# Fitting a minibinder to an ABM domain-containing protein from Emcibacter

The surface covered by the binder, on an ABM domain-containing protein from Emcibacter, consisted of helices and neighbouring loops, with methionines and aromatic rings lying among charged side chains. The binder had 77 residues, and its third helix supplied most of the starting contacts. Nothing was measured: all structures and outcomes came from computational prediction.

Target sequence: MKCVTLVRFTPKEKRPSVEYKKFLDGIMHVYAGAEGLRHKYFTVSDSGEAIGIYEWTSRALAEGFFNDDWDRMMQGMATRHALEYLTVRAELDNDAGGFEFYG

Starting binder: SNLDKPLTPEQKEEVKDLLRRFAEEHNVSPKPLEDALEIVRTLNLTKRMVIILVAMFEYLNGGAGDSDSVAAALLAQ

Predicted starting complex, target first:
């Protein structure tokens, strides 16, 4: 079943947009070809929180990416943020003109 | 793929040296640096994860800089 994950982190101080762009340029390629990753939005909230929004073909593949090594790595950074797993129960795609209910 | 391979011992030392130099240049507090070094020392991370680690360390602890991920360049071999 399709899964969405949310990963949040906040730098110790708000960063200019140019620094965020350099950060993305440095890491974008490591997400290309990640097994099961369909889409990722790299977002910043109004309060300056960086939020990765990932769409996975399955929760199991997301769990393979966000494994224990990933958790230990993130916990070692200055700010620890939640990883949330969201089950996609339904999807509307207005461009494709389709609604799908997964249950 | 090459990104899913772990670092060699030589590459681990290069990454640790990179983190130390960055921390010195940007006056990063000892704790974040010690934590990042311990992660690199103790975990058998893939190149993919190490590139993420370094980029996040720099973004979370650094100021403005004109850098692509230096770890990505070091590990592109």
């Amino acid at each position: 079943m399709k899964c969405v994950t949310l990963v949040r982190f906040t730098p110790k101080e708000k960063r200019p947009s140019v620094e965020y762009k350099k950060f993305l340029d440095g890491i974008m390629h490591v997400y290309a070809g990640a097994e099961g990753l369909r889409h990722k939005y790299f977002t910043v909230s109004d309060s300056g929180e960086a939020i990765g929004i990932y769409e996975w073909t399955s929760r199991a593949l997301a769990e393979g990416f966000f494994n224990d090594d990933w958790d230990r790595m993130m916990q070692g950074m200055a700010t620890r943020h939640a990883l949330e797993y969201l089950t996609v129960r339904a999807e509307l795609d207005n461009d494709a003109g389709g609604f799908e209910f997964y249950g | 793929s090459n990104l899913d391979k772990p670092l060699t011992p030589e590459q681990k030392e290069e990454v640790k040296d990179l983190l130390r130099r960055f921390a010195e240049e940007h006056n990063v507090s000892p704790k974040p640096l010690e934590d990042a070094l311990e992660i690199v020392r103790t975990l058998n991370l893939t190149k993919r994860m190490v590139i993420i680690l370094v980029a996040m360390f720099e973004y979370l602890n650094g100021g403005a800089g004109d850098s692509d991920s230096v770890a990505a360049a070091l590990l592109a071999q």

Each mutant was made from, and compared with, the best design so far, called the baseline. Edited residues always belong to the binder.

## 1. Asp35 to Glu, Met49 to Gln and Leu60 to Gln

These edits were predicted to benefit binding. In helix 2, Asp35 had rested against target Gly76, whereas the longer Glu formed a salt bridge with target Lys12. In helix 3, Gln49 gave up methionine's packing on target Phe65 and Trp70, kept Met73 and hydrogen-bonded to Asn67. Gln60 lost leucine's contact with target Phe9 but retained Pro11 and bonded to the backbone of Lys12 and Met77.

Glutamine can both pack and hydrogen-bond, which may suit the borders of a hydrophobic patch, although no edit could be credited alone. All three entered the baseline.

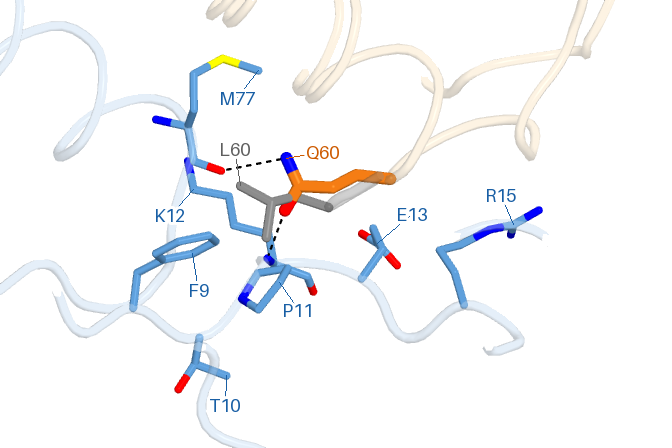
Leu60 to Gln near target Pro11, Lys12 and Met77, with the old side chain gray, the new one orange and target residues blue. Throughout, dashed lines are the polar contacts of just the one model drawn; the text follows the consensus of the predictions, so the two can differ.

## 2. Ile39 to Asp, Leu53 to Asp and Tyr59 to Phe

With these edits included, the binder was expected to underperform the baseline. Ile39 had packed against target Met73, Gly76 and Met77, but Asp only grazed that helix. Asp53 traded leucine's contacts with target Met73 and Met77 for Trp70 and Met74, including a hydrogen bond to Trp70. Phe59 kept most of tyrosine's packing but lost target Glu19 and a backbone bond to Arg15. Placing carboxylates against methionines probably cost more than the new bonding repaid.

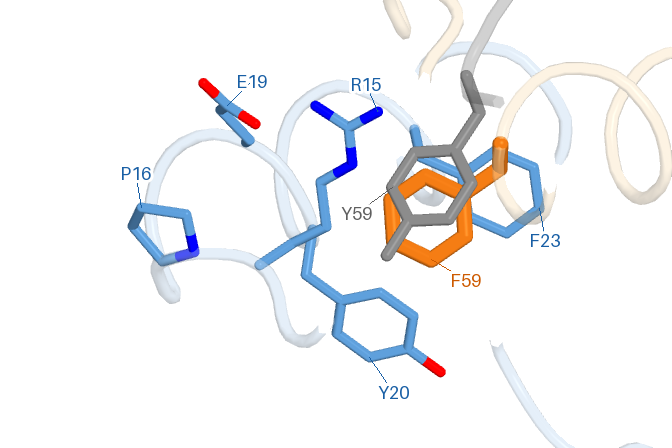
Tyr59 to Phe beside target Arg15, Glu19, Tyr20 and Phe23.

## 3. Asn27 to Gly, Ala64 to Asp and Asp68 to Ile

Introducing these edits left predicted affinity about the same. Loop position 27 had no stable target contact in either form. Ala64 had packed on target Glu19, while Asp64 bonded through its backbone to Lys22. In helix 4, Ile68 reached target Phe23, Gly26 and Ile27, where Asp had made no lasting contact. The extra packing brought no net gain, and the baseline was retained.

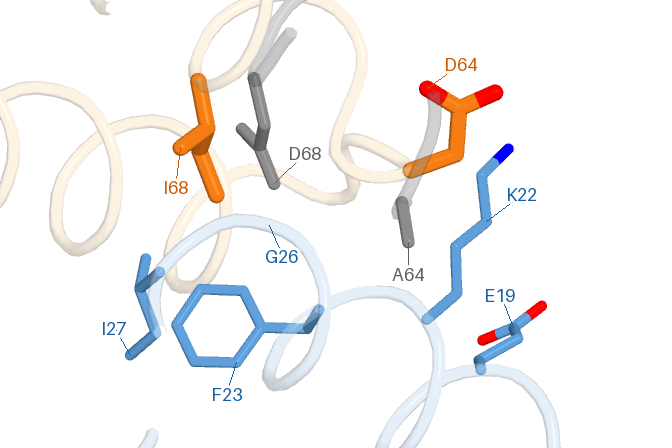
Asp68 to Ile and Ala64 to Asp near target Glu19, Lys22, Phe23, Gly26 and Ile27.

## 4. Ala72 to Thr

This mutant was predicted to bind about as well as the baseline. Both Ala and Thr, in helix 4, merely brushed target His29, so the added hydroxyl found no partner on the target. Binder Ile52 meanwhile exchanged target Tyr31 for Met73. The edit was not carried forward.

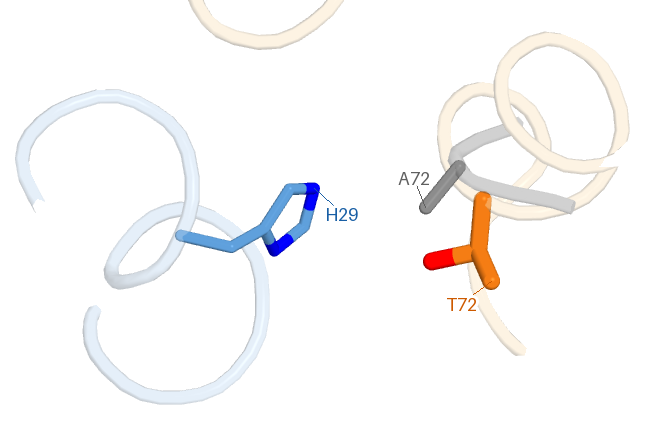
Ala72 to Thr beside target His29.

## 5. Asn44 to Asp, Leu45 to Tyr and Asn61 to Gln

With these edits in place, predicted binding was far worse, and the mutant could not be placed reliably on the target. In the loop before helix 3, Asn44 had lightly touched target Asp69, and Leu45 had packed on Asp69 and Met73. Asn61 had no stable contact. Repulsion between Asp44 and target Asp69, or crowding by tyrosine, could have been responsible.

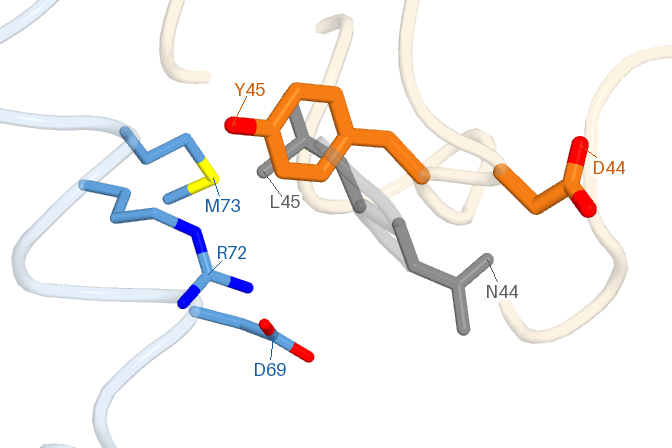
Leu45 to Tyr and Asn44 to Asp near target Asp69, Arg72 and Met73.

## 6. Ile39 to Leu, Gln60 to Met and Gly65 to Ala

When these edits were made, the binder was predicted to bind worse. Leu39 preserved isoleucine's contacts with target Met73, Gly76 and Met77. Met60 only skimmed target Arg15 and Met77, losing glutamine's packing on Pro11 and its bonds to the target backbone. Loop residue 65 lost its faint contact with target Lys22, and the binder shifted. Methionine cannot replace an amide's hydrogen bonds, making position 60 a plausible but unproven cause.

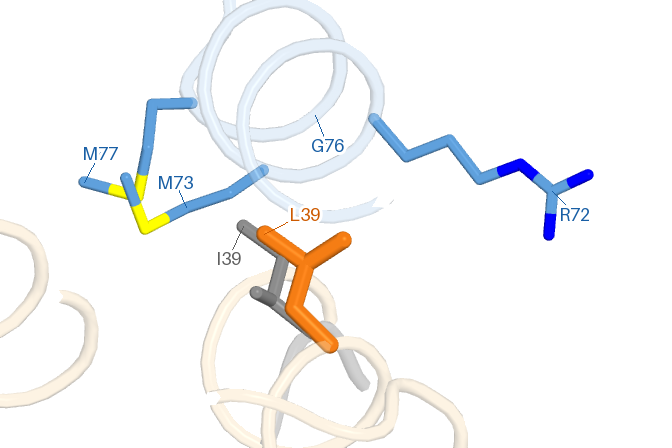
Ile39 to Leu against target Met73, Gly76 and Met77.

## 7. Glu35 to Arg, Met56 to Arg and Phe57 to Leu

These edits were predicted to be highly detrimental, and no dependable binding arrangement emerged. Glu35 had paired with target Lys12, so Arg put like charges together. Met56 had lain among target Phe23, Met74 and Met77, an oily site ill suited to a charge. Phe57 had only grazed target Met77. Either arginine could have accounted for the loss.

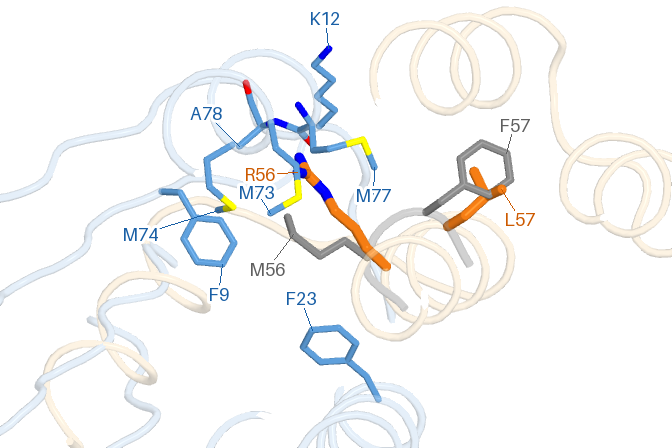
Met56 to Arg and Phe57 to Leu, overlaid on the baseline's pose, near target Phe23, Met74 and Met77.

## 8. Leu45 to Val

With Val45 included, the binder was expected to fall short of the baseline. Leu45 had packed on target Asp69 and Met73, but the mutant's placement was too uncertain to assign contacts. Valine is shorter and branches nearer the backbone, so it may have failed to reach them. Together with the Tyr45 mutant, this suggested that shape mattered here as well as hydrophobicity.

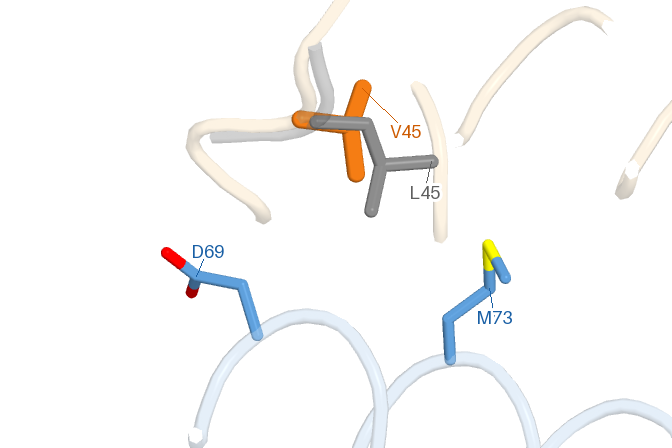
Leu45 to Val near target Asp69 and Met73.

## 9. Met56 to Thr

Introducing Thr56 lowered predicted affinity. Methionine had extended from helix 3 to target Phe23, Met74 and Met77, whereas threonine reached only Met77. Binder Gly63 gained a backbone bond to target Arg15, and binder Ala64 left Glu19. This single edit suggested that the site needed a long, nonpolar side chain, which would also fit the Arg56 result.

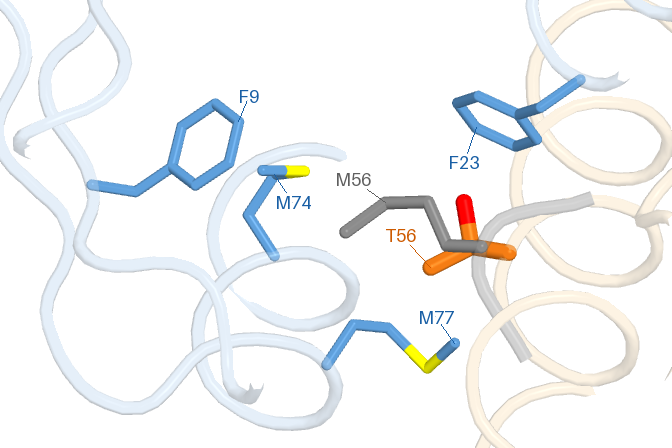
Met56 to Thr among target Phe23, Met74 and Met77.

## 10. Leu3 to Tyr, Asn27 to Gly and Asp68 to Thr

This mutant was predicted to bind far more tightly than the baseline. In the N-terminal loop, Leu3 had scarcely touched target His29, but Tyr hydrogen-bonded to it and packed on both His29 and Val30. Thr68 settled against target Gly26, where Asp had lacked a stable contact. Position 27 still had no partner.

Tyrosine's broad ring and hydroxyl suit a histidine, and removing Asp68 may have eased repulsion from target Asp25, which lay close in the starting design. Their shares could not be separated, and all three edits entered the baseline.

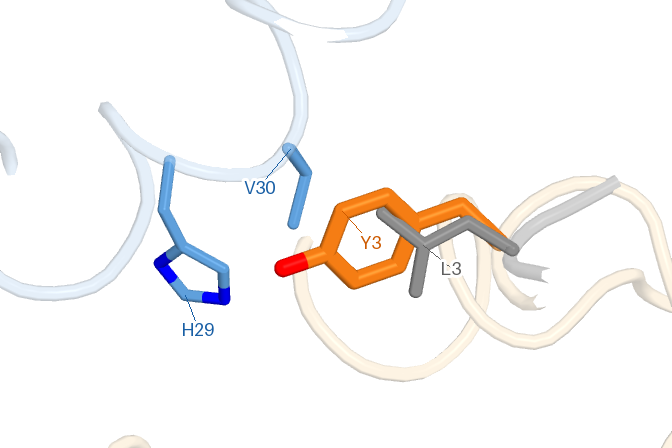
Leu3 to Tyr beside target His29 and Val30.

## 11. Phe57 to Trp, Tyr59 to Asn and Asn61 to Gln

With these helix 3 edits in place, predicted binding fell sharply, and the binder's position became uncertain. Tyr59 had covered target Arg15, Glu19, Tyr20 and Phe23, a span too wide for asparagine. Phe57 had packed on target Met77, and Asn61 had brushed Arg15. Losing the tyrosine ring was a likely cause, although the bulkier Trp57 or Gln61 may have contributed.

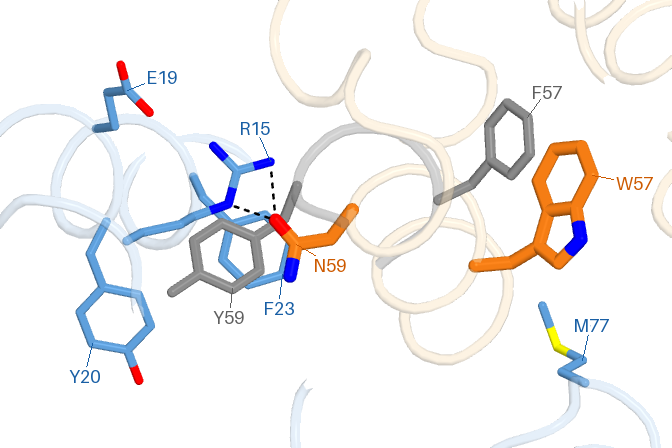
Tyr59 to Asn and Phe57 to Trp near target Arg15, Tyr20, Phe23 and Met77.

## 12. Pro32 to Ala, Thr42 to Asp and Leu74 to Ala

Once these edits were made, the binder was predicted to bind far worse. Positions 32 and 42 in helix 2 and position 74 in helix 4 had no stable target contact before or after. The contacts therefore gave no explanation, though the binder's own fold may have been disturbed.

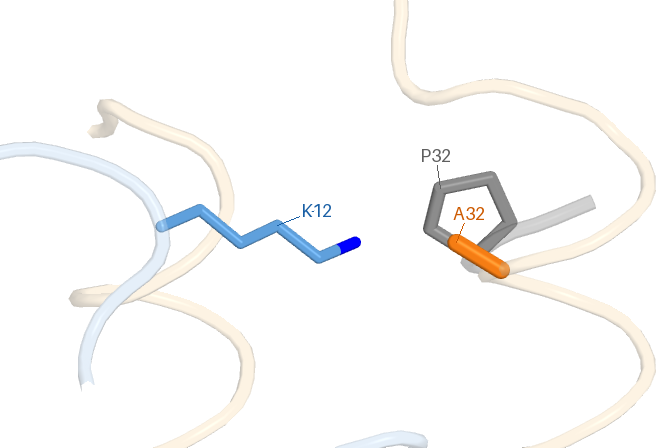
Pro32 to Ala, with target Lys12 nearby.

## 13. Arg48 to Trp

This edit was predicted to be strongly detrimental. Early in helix 3, Arg48 had packed on target Val30 and Phe65 and hydrogen-bonded to the Val30 backbone. Trp kept the packing and added target Trp70, but lost the bond. Binder Ala55 and Met56 also left target Phe23, and binder Tyr3 left Val30. Despite new contacts with target Ile27, the rigid ring apparently unsettled an interface that flexible arginine had helped anchor.

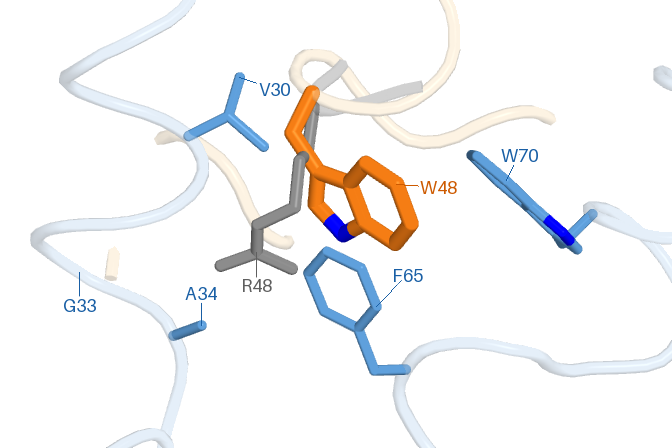
Arg48 to Trp near target Val30, Phe65 and Trp70.

## 14. Ala72 to Thr

With Thr72 included, the binder was expected to outbind the baseline. Alanine had only brushed target His29, whereas threonine now packed against it and formed a hydrogen bond. Binder Gly65 lost a backbone bond to target Lys22.

The same edit had been neutral in mutant 4, before Tyr3, Gly27 and Thr68 were present. Those residues may have positioned helix 4 or the histidine so that the hydroxyl could reach. Thr72 entered the baseline.

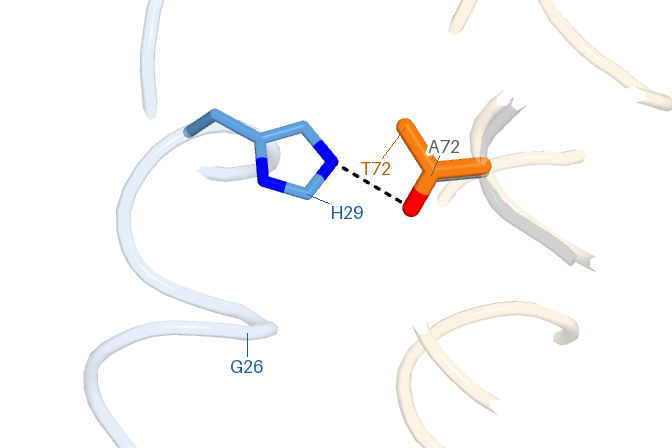
Ala72 to Thr near target Gly26 and His29.

## 15. Phe22 to Ala, His26 to Gln and Ala71 to Val

Introducing these edits kept predicted affinity roughly unchanged. Neither the helix 1 positions, 22 and 26, nor position 71 in helix 4 held a target contact in either form. Binder Gly63 and Gly65 gained backbone bonds to target Lys22, perhaps offsetting the loss of Thr72's bond to target His29 and Phe57's packing on target Met77. The baseline was retained.

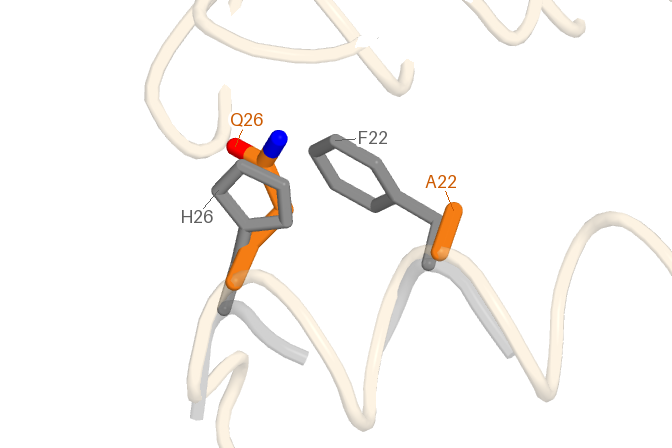
Phe22 to Ala and His26 to Gln, with no target residue close enough to draw.

## 16. Pro6 to Val

This mutant was predicted to bind far more weakly than the baseline, and its placement was unreliable. Pro6 had no stable target contact, so the interface did not explain the result. Proline restricts the backbone, and it may have helped orient the N-terminal loop carrying Tyr3.

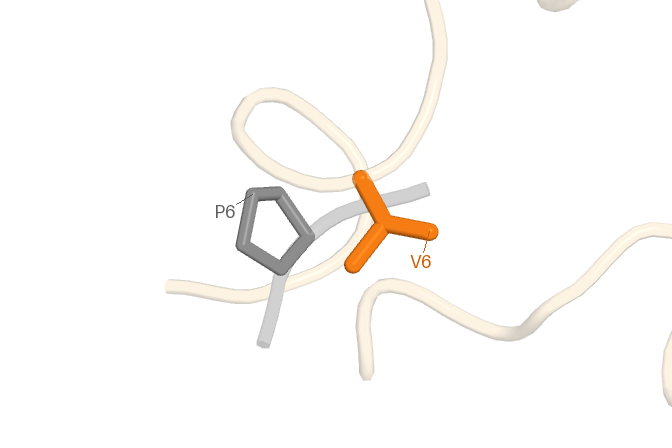
Pro6 to Val, overlaid on the baseline's pose, with no target residue close enough to draw.

## 17. Val28 to Ala, Glu38 to Arg and Ala64 to Asp

With these edits in place, modelled binding was worse. Loop position 28 and helix 2 position 38 remained without target partners, and residue 64 grazed target Lys22 in both forms. Elsewhere, binder Glu35 lost its salt bridge to target Lys12, Met56 left target Phe23, and Tyr59 left target Glu19. The effect seemed indirect; Arg38, about a helical turn from Glu35, might have competed for its charge.

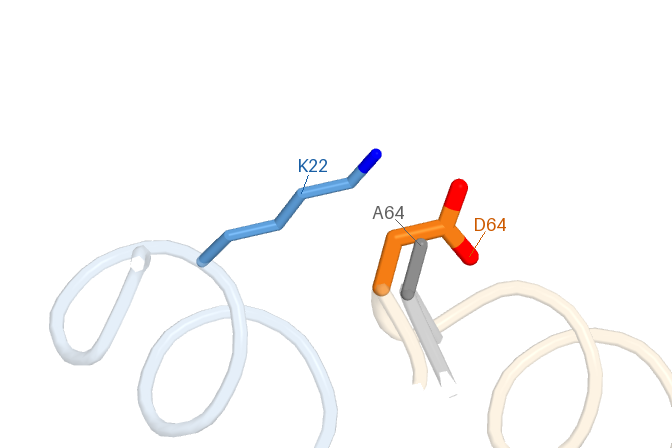
Ala64 to Asp beside target Lys22.

## 18. Tyr3 to Phe, Ile51 to Phe and Gln60 to Glu

When these edits were made, predicted binding was far worse. Phe3, lacking the hydroxyl, lost tyrosine's packing on target Val30 and barely reached His29. Phe51 kept isoleucine's contact with target Val30 and added Gly26 and Ile27, while binder Thr68 lost Gly26, possibly through crowding. Glu60 still touched target Lys12 but lost Pro11 and the bonds to the Lys12 and Met77 backbone, and binder Glu35 lost its salt bridge. Unlike glutamine, a carboxylate cannot donate a hydrogen bond, though any of the edits could have contributed.

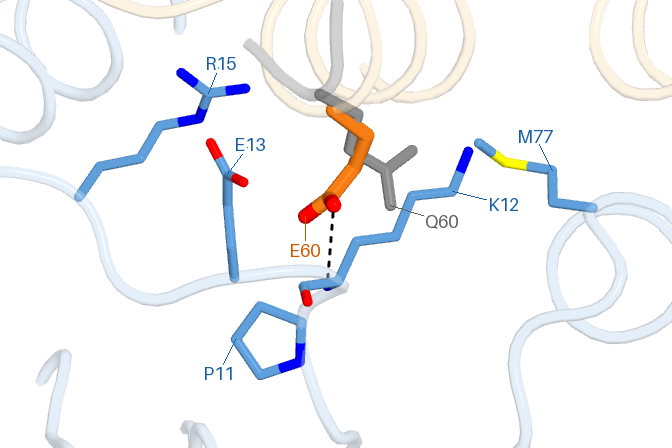
Gln60 to Glu near target Pro11, Lys12 and Met77.

## What the predictions favored

The best design was mutant 14, predicted to bind far better than the starting binder, with a confidently modelled interface. It carried Tyr3, Gly27, Glu35, Gln49, Gln60, Thr68 and Thr72.

Final binder: SNYDKPLTPEQKEEVKDLLRRFAEEHGVSPKPLEEALEIVRTLNLTKRQVIILVAMFEYQNGGAGDSTSVATALLAQ

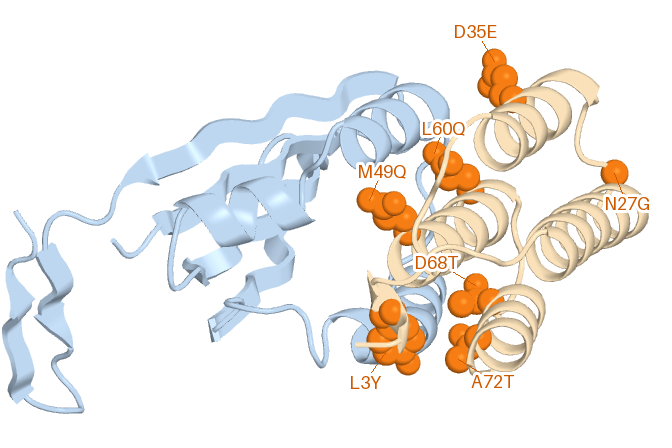
The final complex, with the target pale blue, the binder pale orange and side chains that differ from the start shown as orange spheres.

The predictions favored a hydrophobic centre, with binder Ile39, Leu45, Leu53 and Met56 covering the target's Met73, Met74 and Met77. Binder Ile51 and Ile52 lay on target Val30, and the ring of Tyr59 spanned target Arg15 to Phe23. Single edits supported a long nonpolar chain at 56 and leucine over valine at 45.

Around that centre, they favored polar groups with specific partners. Single edits supported Arg48, bonded to the target's Val30 backbone, and Thr72, bonded to target His29 once the Tyr3, Gly27 and Thr68 set was present. Evidence from combined edits favored Tyr3 at target His29, Glu35 at Lys12, Gln49 at Asn67 and Gln60 at the backbone of Lys12 and Met77.

The predictions argued against charges facing the methionines, shorter side chains at 45, 56 or 59, and bulky rings at 48 or, less certainly, 45 and 51. They also favored keeping Pro6, which mattered despite having no stable contact with the target.